Biochemist: The target is an exosome protein from unclassified Theionarchaea.

Target sequence: MIEIGHITIQTLCHATEKEESVLKALKKLYPTFEKRTVTGYFGNPISIFEATITRTKEIASVVNMMKEHFAAQLKDDLKRRIDKKGNLYIRVDKQELYHGNFVAKDSGEVKITIHIQSYPFRVEDAIRYAEELFGH

Starting minibinder: MIVLDALNRGLTSPRAAIEYAESVLLDRLLDEEPFVVYYRDADGRRMAVRATVRLEPGPDGDPNEDTISDSGIEVEPSPLN

Predicted structure:
Amino acid sequence: MIEIGHITIQTLCHATEKEESVLKALKKLYPTFEKRTVTGYFGNPISIFEATITRTKEIASVVNMMKEHFAAQLKDDLKRRIDKKGNLYIRVDKQELYHGNFVAKDSGEVKITIHIQSYPFRVEDAIRYAEELFGH
Amino acid sequence: MIVLDALNRGLTSPRAAIEYAESVLLDRLLDEEPFVVYYRDADGRRMAVRATVRLEPGPDGDPNEDTISDSGIEVEPSPLN
Repeated sequence: MIEIGHITIQTLCHATEKEESVLKALKKLYPTFEKRTVTGYFGNPISIFEATITRTKEIASVVNMMKEHFAAQLKDDLKRRIDKKGNLYIRVDKQELYHGNFVAKDSGEVKITIHIQSYPFRVEDAIRYAEELFGH
Repeated sequence: MIVLDALNRGLTSPRAAIEYAESVLLDRLLDEEPFVVYYRDADGRRMAVRATVRLEPGPDGDPNEDTISDSGIEVEPSPLN
């Protein structure tokens, strides 16, 4: 059986950004995020906002949102986005997201990770599963 | 080597450019990564800052104690013109 085990959504807050604005953009993808902080070389705080989504109904809701907004942008491009462990990585343009636009972009600062799992695991099966999710 | 284009971000010092690089690169680090950031100084001159960034794990695996080190910091004019 092939399924999504979890989804993570993460972005970092730059010194030039307001945390409120970053959270507002993120909430277009999922309603709740946790914050942690890493200390930069100069003593500067770096805030990291992350959601880890494990409940089946919430996973389905996020997948449906991603199909609605990103499926056409991801078509024929999913194989390169899946690692050998079944993690599908999708990056989203954070600035466009602030403005309500859903743009997948390799330089995107919002990282969505979809962990695809099966027993036994084969990356080819994960690729096919992802293509079925976003290709129709 | 990771190349970051910050020419239009209003980052006018090498410190600001490095802080930006830290916040962009943190989620991509496996160990350490060399990088260069292109930025404009206060006079509008194109500049480059190079360094190597590394995530330093906090004690006892506490991610709230994680820090970043930047080593080999070099600042130079960019040869665009």

Structural biologist: All the structures and outcomes here are computed predictions, not measurements.

Biochemist: Does the binder attach better after Asp66→Leu?

Structural biologist: No, it is predicted to attach less well. Asp66, on the binder's fourth strand, rests against target Val38 and pairs backbones with Thr39. With leucine, the binder cannot be placed reliably, so the cause is unclear.

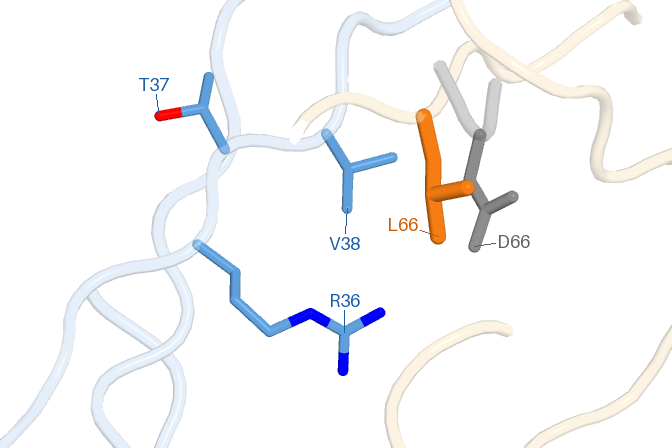
Asp66→Leu beside target Arg36, Thr37 and Val38, with the old side chain gray, the new one orange and target residues blue. Dashes in these pictures mark polar contacts in a single prediction; the text counts only contacts that most of the models share.

Biochemist: Is binding better after Leu29→Asn, or not?

Structural biologist: Far better, as modelled. Leu29, in a binder loop, has no steady target contact, while asparagine grazes target Gln10 and Lys111. A polar amide probably suits those neighbours better, although binder Ser23 loses its contacts with target His14, and binder Asp27 its packing against target Leu12. This candidate becomes the working design.

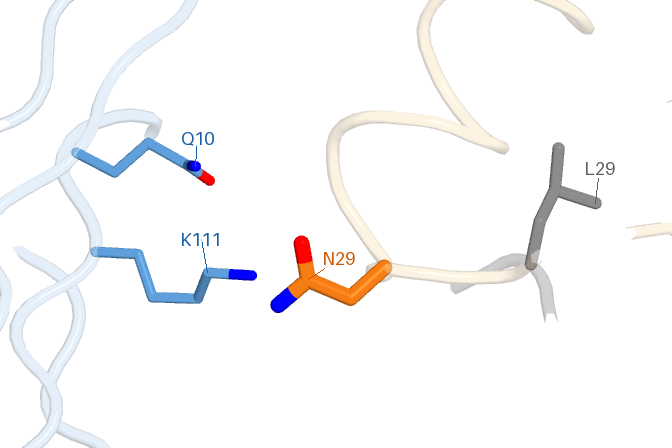
Leu29→Asn beside target Gln10 and Lys111.

Biochemist: Is binding worse or better with Ser69→Phe + Asp70→Trp?

Structural biologist: Far worse, by prediction. On the fourth strand, Ser69 brushes target Tyr41 and Asp70 leans on it. Two large rings may crowd that spot, but there is no dependable structure, and neither substitution can be singled out.

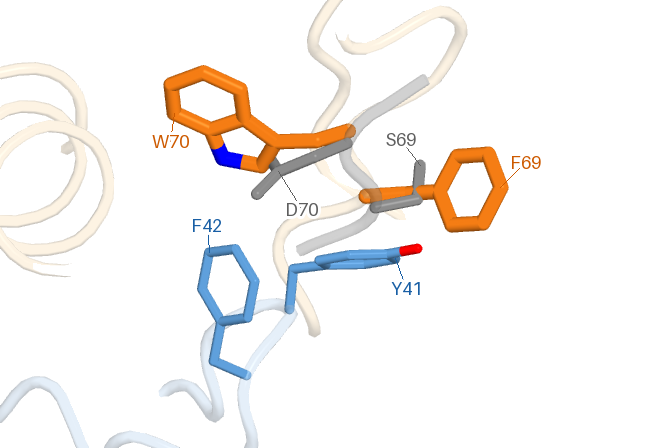
Ser69→Phe + Asp70→Trp near target Tyr41 and Phe42.

Biochemist: With Asn29 in place, does Asp66→Leu help the binder attach?

Structural biologist: No, predicted attachment is weaker. Leucine keeps the contacts with target Val38 and Thr39, and adds packing against Gly40 and a backbone bond to Tyr41. However, binder Ile68 loses its own bond to that tyrosine, and binder Asn64 loses its bond to the backbone of target Thr37. The trade appears unfavorable.

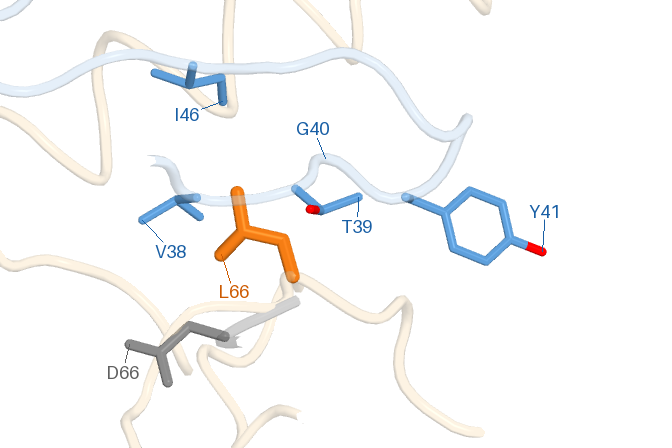
Asp66→Leu with target Val38, Thr39, Gly40 and Tyr41.

Biochemist: Is binding better after Asp66→Glu + Ser69→Ala, or not?

Structural biologist: It is computed to be worse. The longer Glu66 forms a salt bridge with target Arg36 and adds backbone pairing with Thr37, but gives up packing against Val38. Target Tyr41 loses its light contact with binder position 69 and its backbone bond to binder Ile68. A new salt bridge does not guarantee a gain, and either substitution could be responsible.

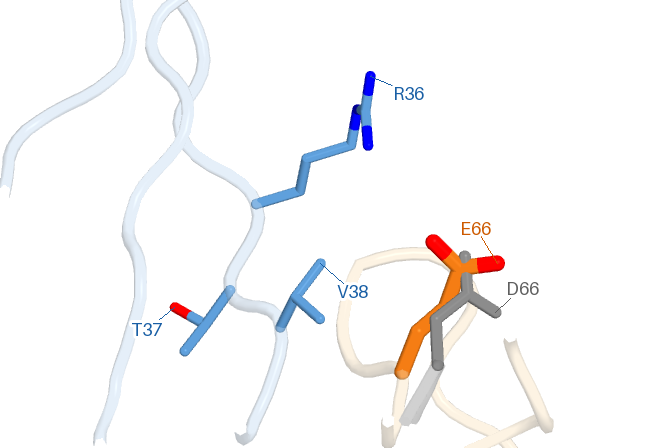
Asp66→Glu beside target Arg36, Thr37 and Val38.

Biochemist: Is binding worse or better with Ile68→Phe?

Structural biologist: Neither; the prediction is about the same. This strand isoleucine sits against target Val38 and pairs backbones with Thr39 and Tyr41. The ring spreads onto target Gly40, Tyr41 and Ile46, but the Tyr41 backbone bond disappears, as does a hydrogen bond from binder Glu22 to target Asn44. Gains and losses may cancel, and Ile68 stays.

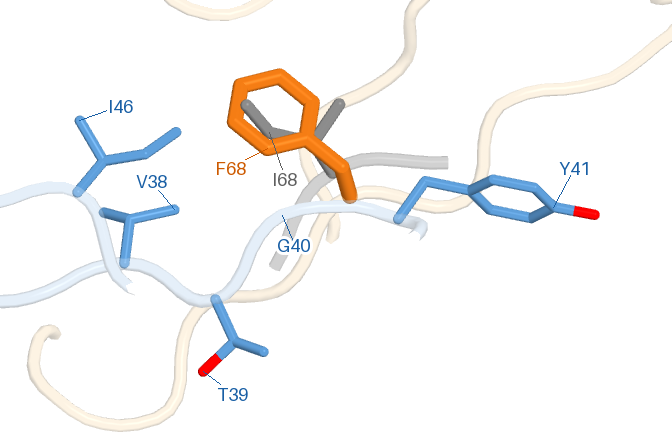
Ile68→Phe among target Val38, Gly40, Tyr41 and Ile46.

Biochemist: Does the binder attach better after Glu19→Ser + Asp70→Val?

Structural biologist: Yes, it is predicted to attach better. On the first helix, Glu19 lies against target Asn44, whereas serine only skims Phe42. Val70 keeps aspartate's contact with target Tyr41, and a nonpolar group may suit that ring better. Binder Leu55 and Ile68 gain packing against target Val38 and Gly40 respectively, though Ile68 loses its backbone bond to the tyrosine. Both substitutions join the working design, with their separate effects unknown.

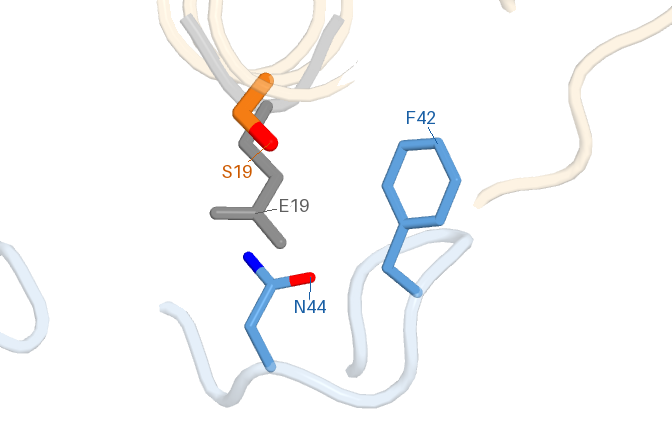
Glu19→Ser near target Phe42 and Asn44.

Biochemist: Is binding better after Asp27→Glu, or not?

Structural biologist: It is modelled as worse. Either acid, on the first helix, forms a salt bridge with target Arg91 and a hydrogen bond through its backbone to Lys111. The contacts don't explain the difference.

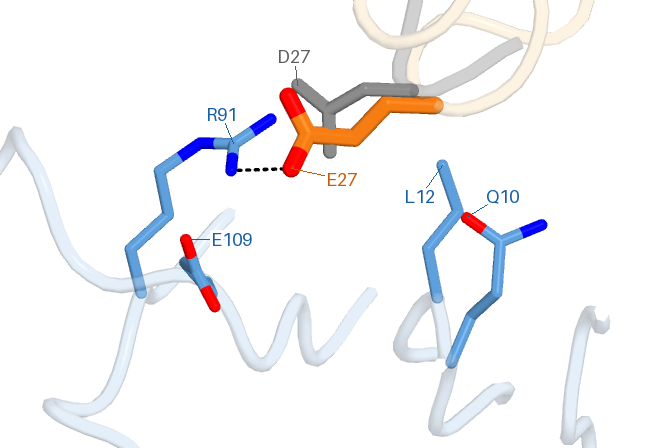
Asp27→Glu with target Gln10, Leu12, Arg91 and Glu109.

Biochemist: On the present working design, is binding worse or better with Asp66→Leu?

Structural biologist: Better, in the prediction. Leucine retains the contacts with target Val38 and Thr39 and adds a backbone bond to Thr37. Binder Asn64 now pairs backbones with that threonine and rests on target Arg36, and binder Asn29 bonds to target Lys111, though binder Leu26 slips off target Ile48. Leu66 is carried forward. Since the same substitution hurts the earlier designs, its value seems to depend on the rest of the binder.

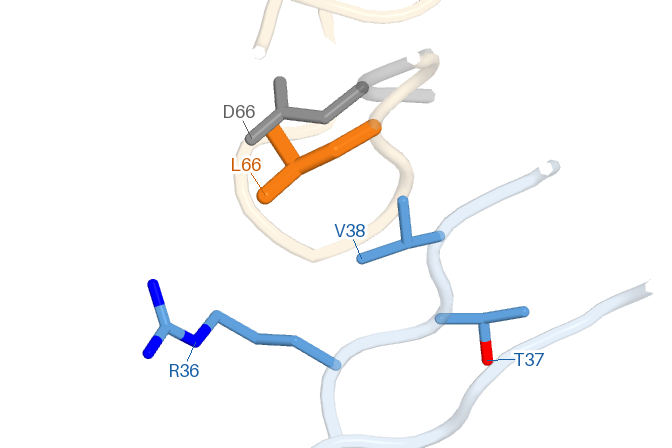
Asp66→Leu beside target Arg36, Thr37 and Val38.

Biochemist: Does the binder attach better after Asn64→Met?

Structural biologist: No, it is expected to attach far less well. Asn64, in the loop before the fourth strand, holds target Arg36 and Thr37, and the methionine candidate has no trustworthy placement. Asparagine may support the loop shape that backbone pairing needs.

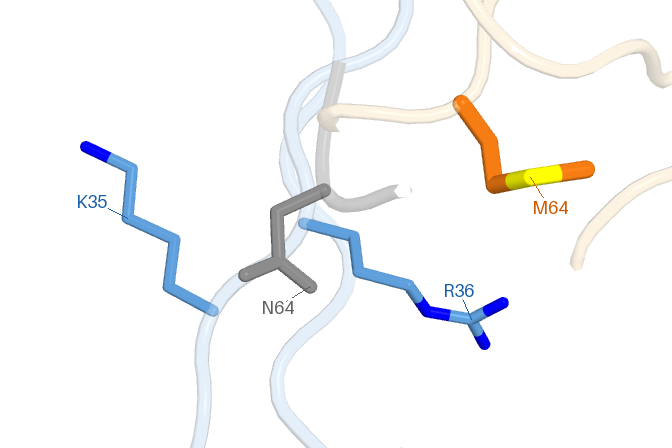
Asn64→Met near target Lys35 and Arg36.

Biochemist: Is binding better after Leu26→Phe, or not?

Structural biologist: It is predicted to be far worse. Leu26 reaches from the first helix into a hydrophobic patch of target Leu12, Val38 and Ile46. A rigid ring is plausibly too bulky there, though no reliable complex emerges to confirm that.

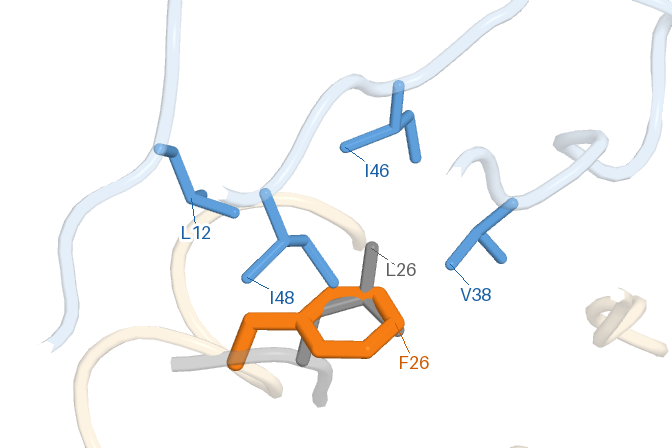
Leu26→Phe among target Leu12, Val38, Ile46 and Ile48.

Biochemist: Is binding worse or better with Glu65→Thr?

Structural biologist: Neither; computed binding is essentially unchanged. Both residues at this strand position only graze target Thr37, so little seems to be at stake. Glu65 stays.

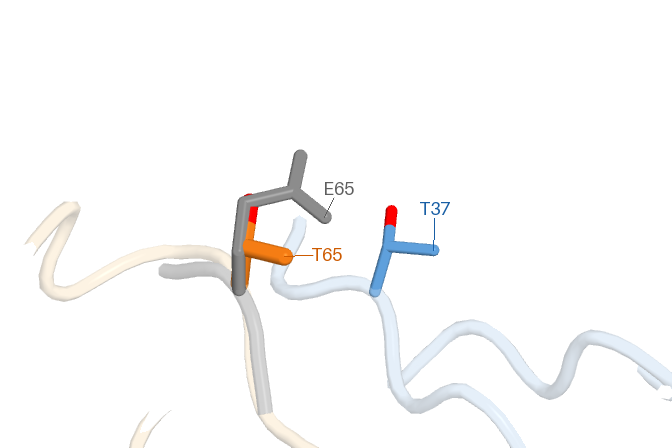
Glu65→Thr beside target Thr37.

Biochemist: Does the binder attach better after Asp27→Leu + Asn29→Thr?

Structural biologist: No, predicted attachment is far weaker. Asp27 pairs its charge with target Arg91, and Asn29 hydrogen-bonds to target Gln10 and Lys111. Leucine cannot form a salt bridge, and threonine may not reach as asparagine does. Either could matter, and the new arrangement is uncertain.

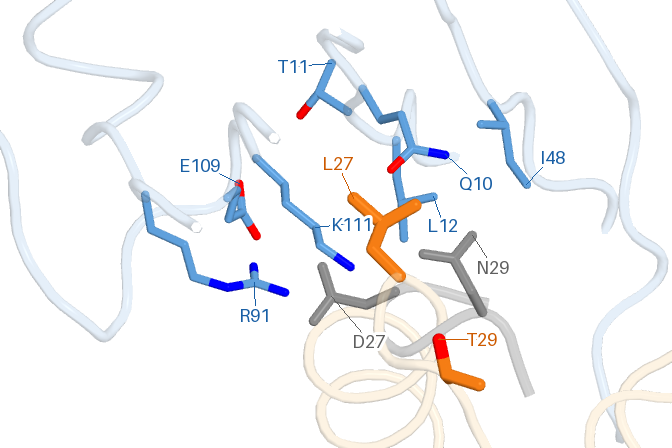
Asp27→Leu + Asn29→Thr with target Gln10, Leu12, Arg91 and Lys111.

Biochemist: Is binding better after Ser23→Ala + Glu65→Leu, or not?

Structural biologist: It is far worse, as modelled, with no convincing bound structure. Ser23, on the first helix, lightly touches target Leu12, His14 and Ile46, and Glu65 just meets target Thr37. Such faint contacts don't explain the drop or show which substitution causes it.

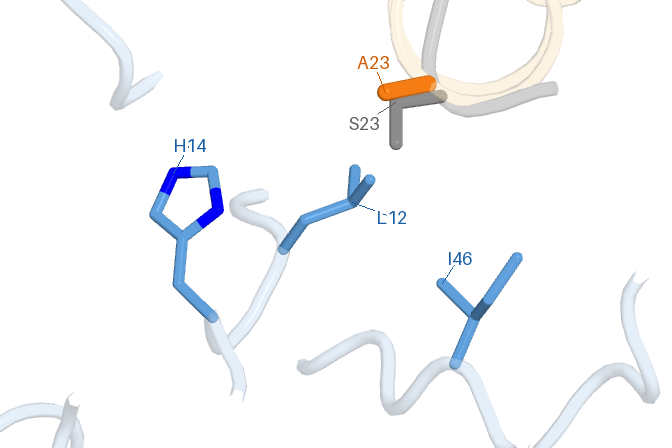
Ser23→Ala near target Leu12, His14 and Ile46.

Biochemist: Is binding worse or better with Thr67→Ser?

Structural biologist: Neither, by prediction. Both residues skim target Val38 and Thr39 from the fourth strand, suggesting that threonine's extra methyl contributes little. The working design keeps Thr67.

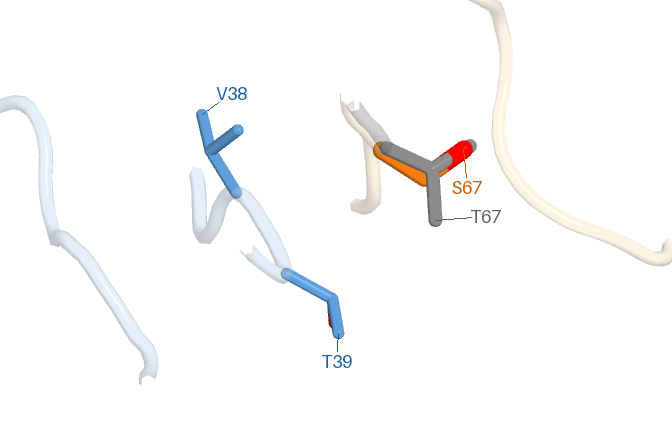
Thr67→Ser beside target Val38 and Thr39.

Biochemist: Does the binder attach better after Glu65→Thr + Ile73→Pro?

Structural biologist: No, it is computed to attach far less well, and cannot be positioned with confidence. Glu65 grazes target Thr37, and Ile73, in a binder loop, grazes target Tyr41. Because Glu65→Thr alone is neutral, suspicion falls on the proline or the combination. Proline's constrained backbone might distort the loop.

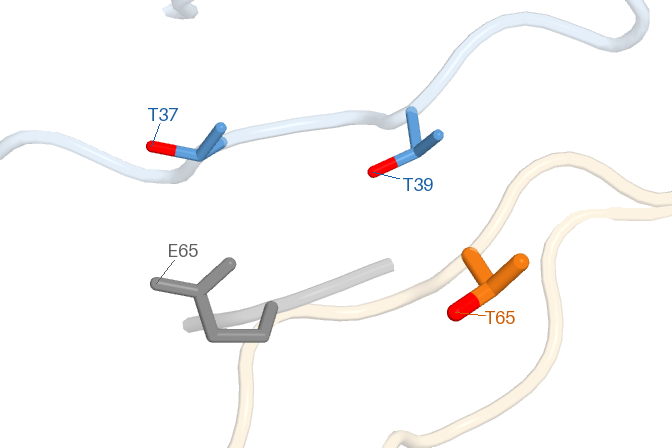
Glu65→Thr near target Thr37 and Thr39.

Biochemist: Is binding better after Asn64→His, or not?

Structural biologist: The prediction is far worse. Histidine trades asparagine's contacts with target Arg36 and Thr37 for a backbone bond to Thr39. Binder Leu66 and Ile68 gain packing on target Gly40 and Tyr41, while losing the Thr37 bond and Val38 contact respectively, which suggests the strand slides out of register. Binder Asn29 also loses its bond to target Lys111.

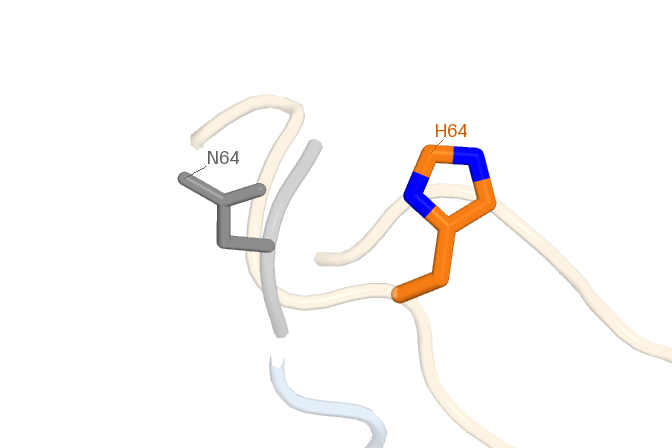
Asn64→His, with no target residue close enough to be drawn.

Biochemist: Is binding worse or better with Val70→Trp?

Structural biologist: Far worse, as computed. Both residues lie against target Tyr41. Binder Ile73 gains packing there and binder Glu22 bonds to target Asn44, but binder Leu55 and Ile68 lose their packing on target Val38 and Gly40 respectively. The large ring may pry apart that central region.

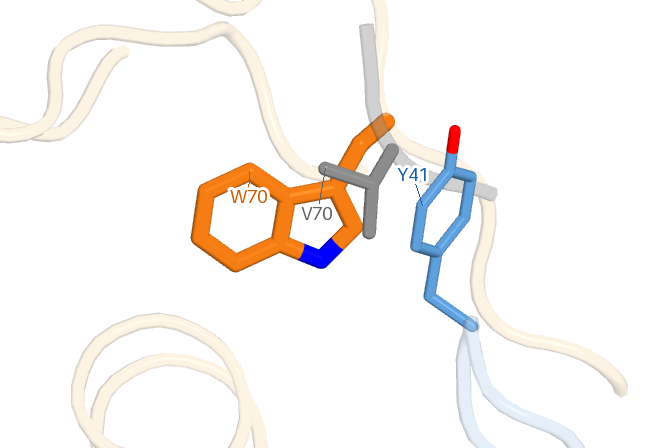
Val70→Trp beside target Tyr41.

Biochemist: Which candidate is best overall?

Structural biologist: The one carrying Glu19→Ser + Leu29→Asn + Asp66→Leu + Asp70→Val. It is predicted to bind far better than the start, with a confidently modelled interface.

Its sequence: MIVLDALNRGLTSPRAAISYAESVLLDRNLDEEPFVVYYRDADGRRMAVRATVRLEPGPDGDPNELTISVSGIEVEPSPLN

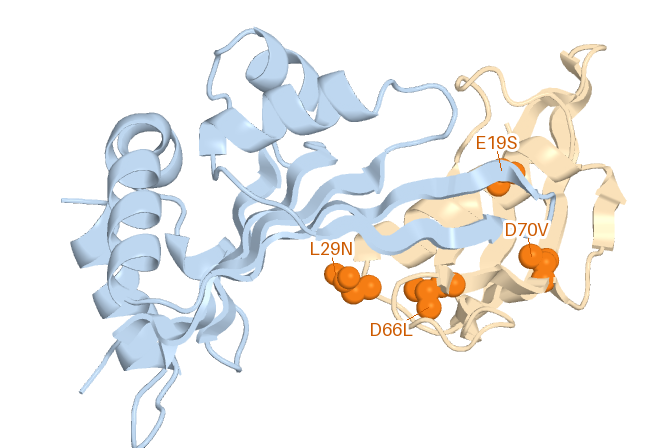
The whole final complex, with the target pale blue, the binder pale orange and side chains that differ from the start as orange spheres.

Biochemist: What does this target want from a binder?

Structural biologist: The predictions favor backbone pairing with target Thr37 and Thr39 through binder Asn64, Leu66 and Ile68, with aliphatic side chains covering target Val38. Leucine at 66 helps only once Ser19 and Val70 are present, the latter offering a compact group to target Tyr41.

On the binder's helix, they favor leucine at 26 for the hydrophobic patch and aspartate at 27 for target Arg91, followed by Asn29 in the loop for target Gln10 and Lys111. Binder Arg15 and Ile18 cover target Phe42, and binder Glu22 meets target Gly40 and Tyr41, but no candidate varies those three positions.

The predictions disfavor large rings at binder positions 26 and 70, methionine or histidine at 64, a longer acid at 27, and probably proline at 73. Threonine at 65, serine at 67 and phenylalanine at 68 are tolerated but bring no expected gain.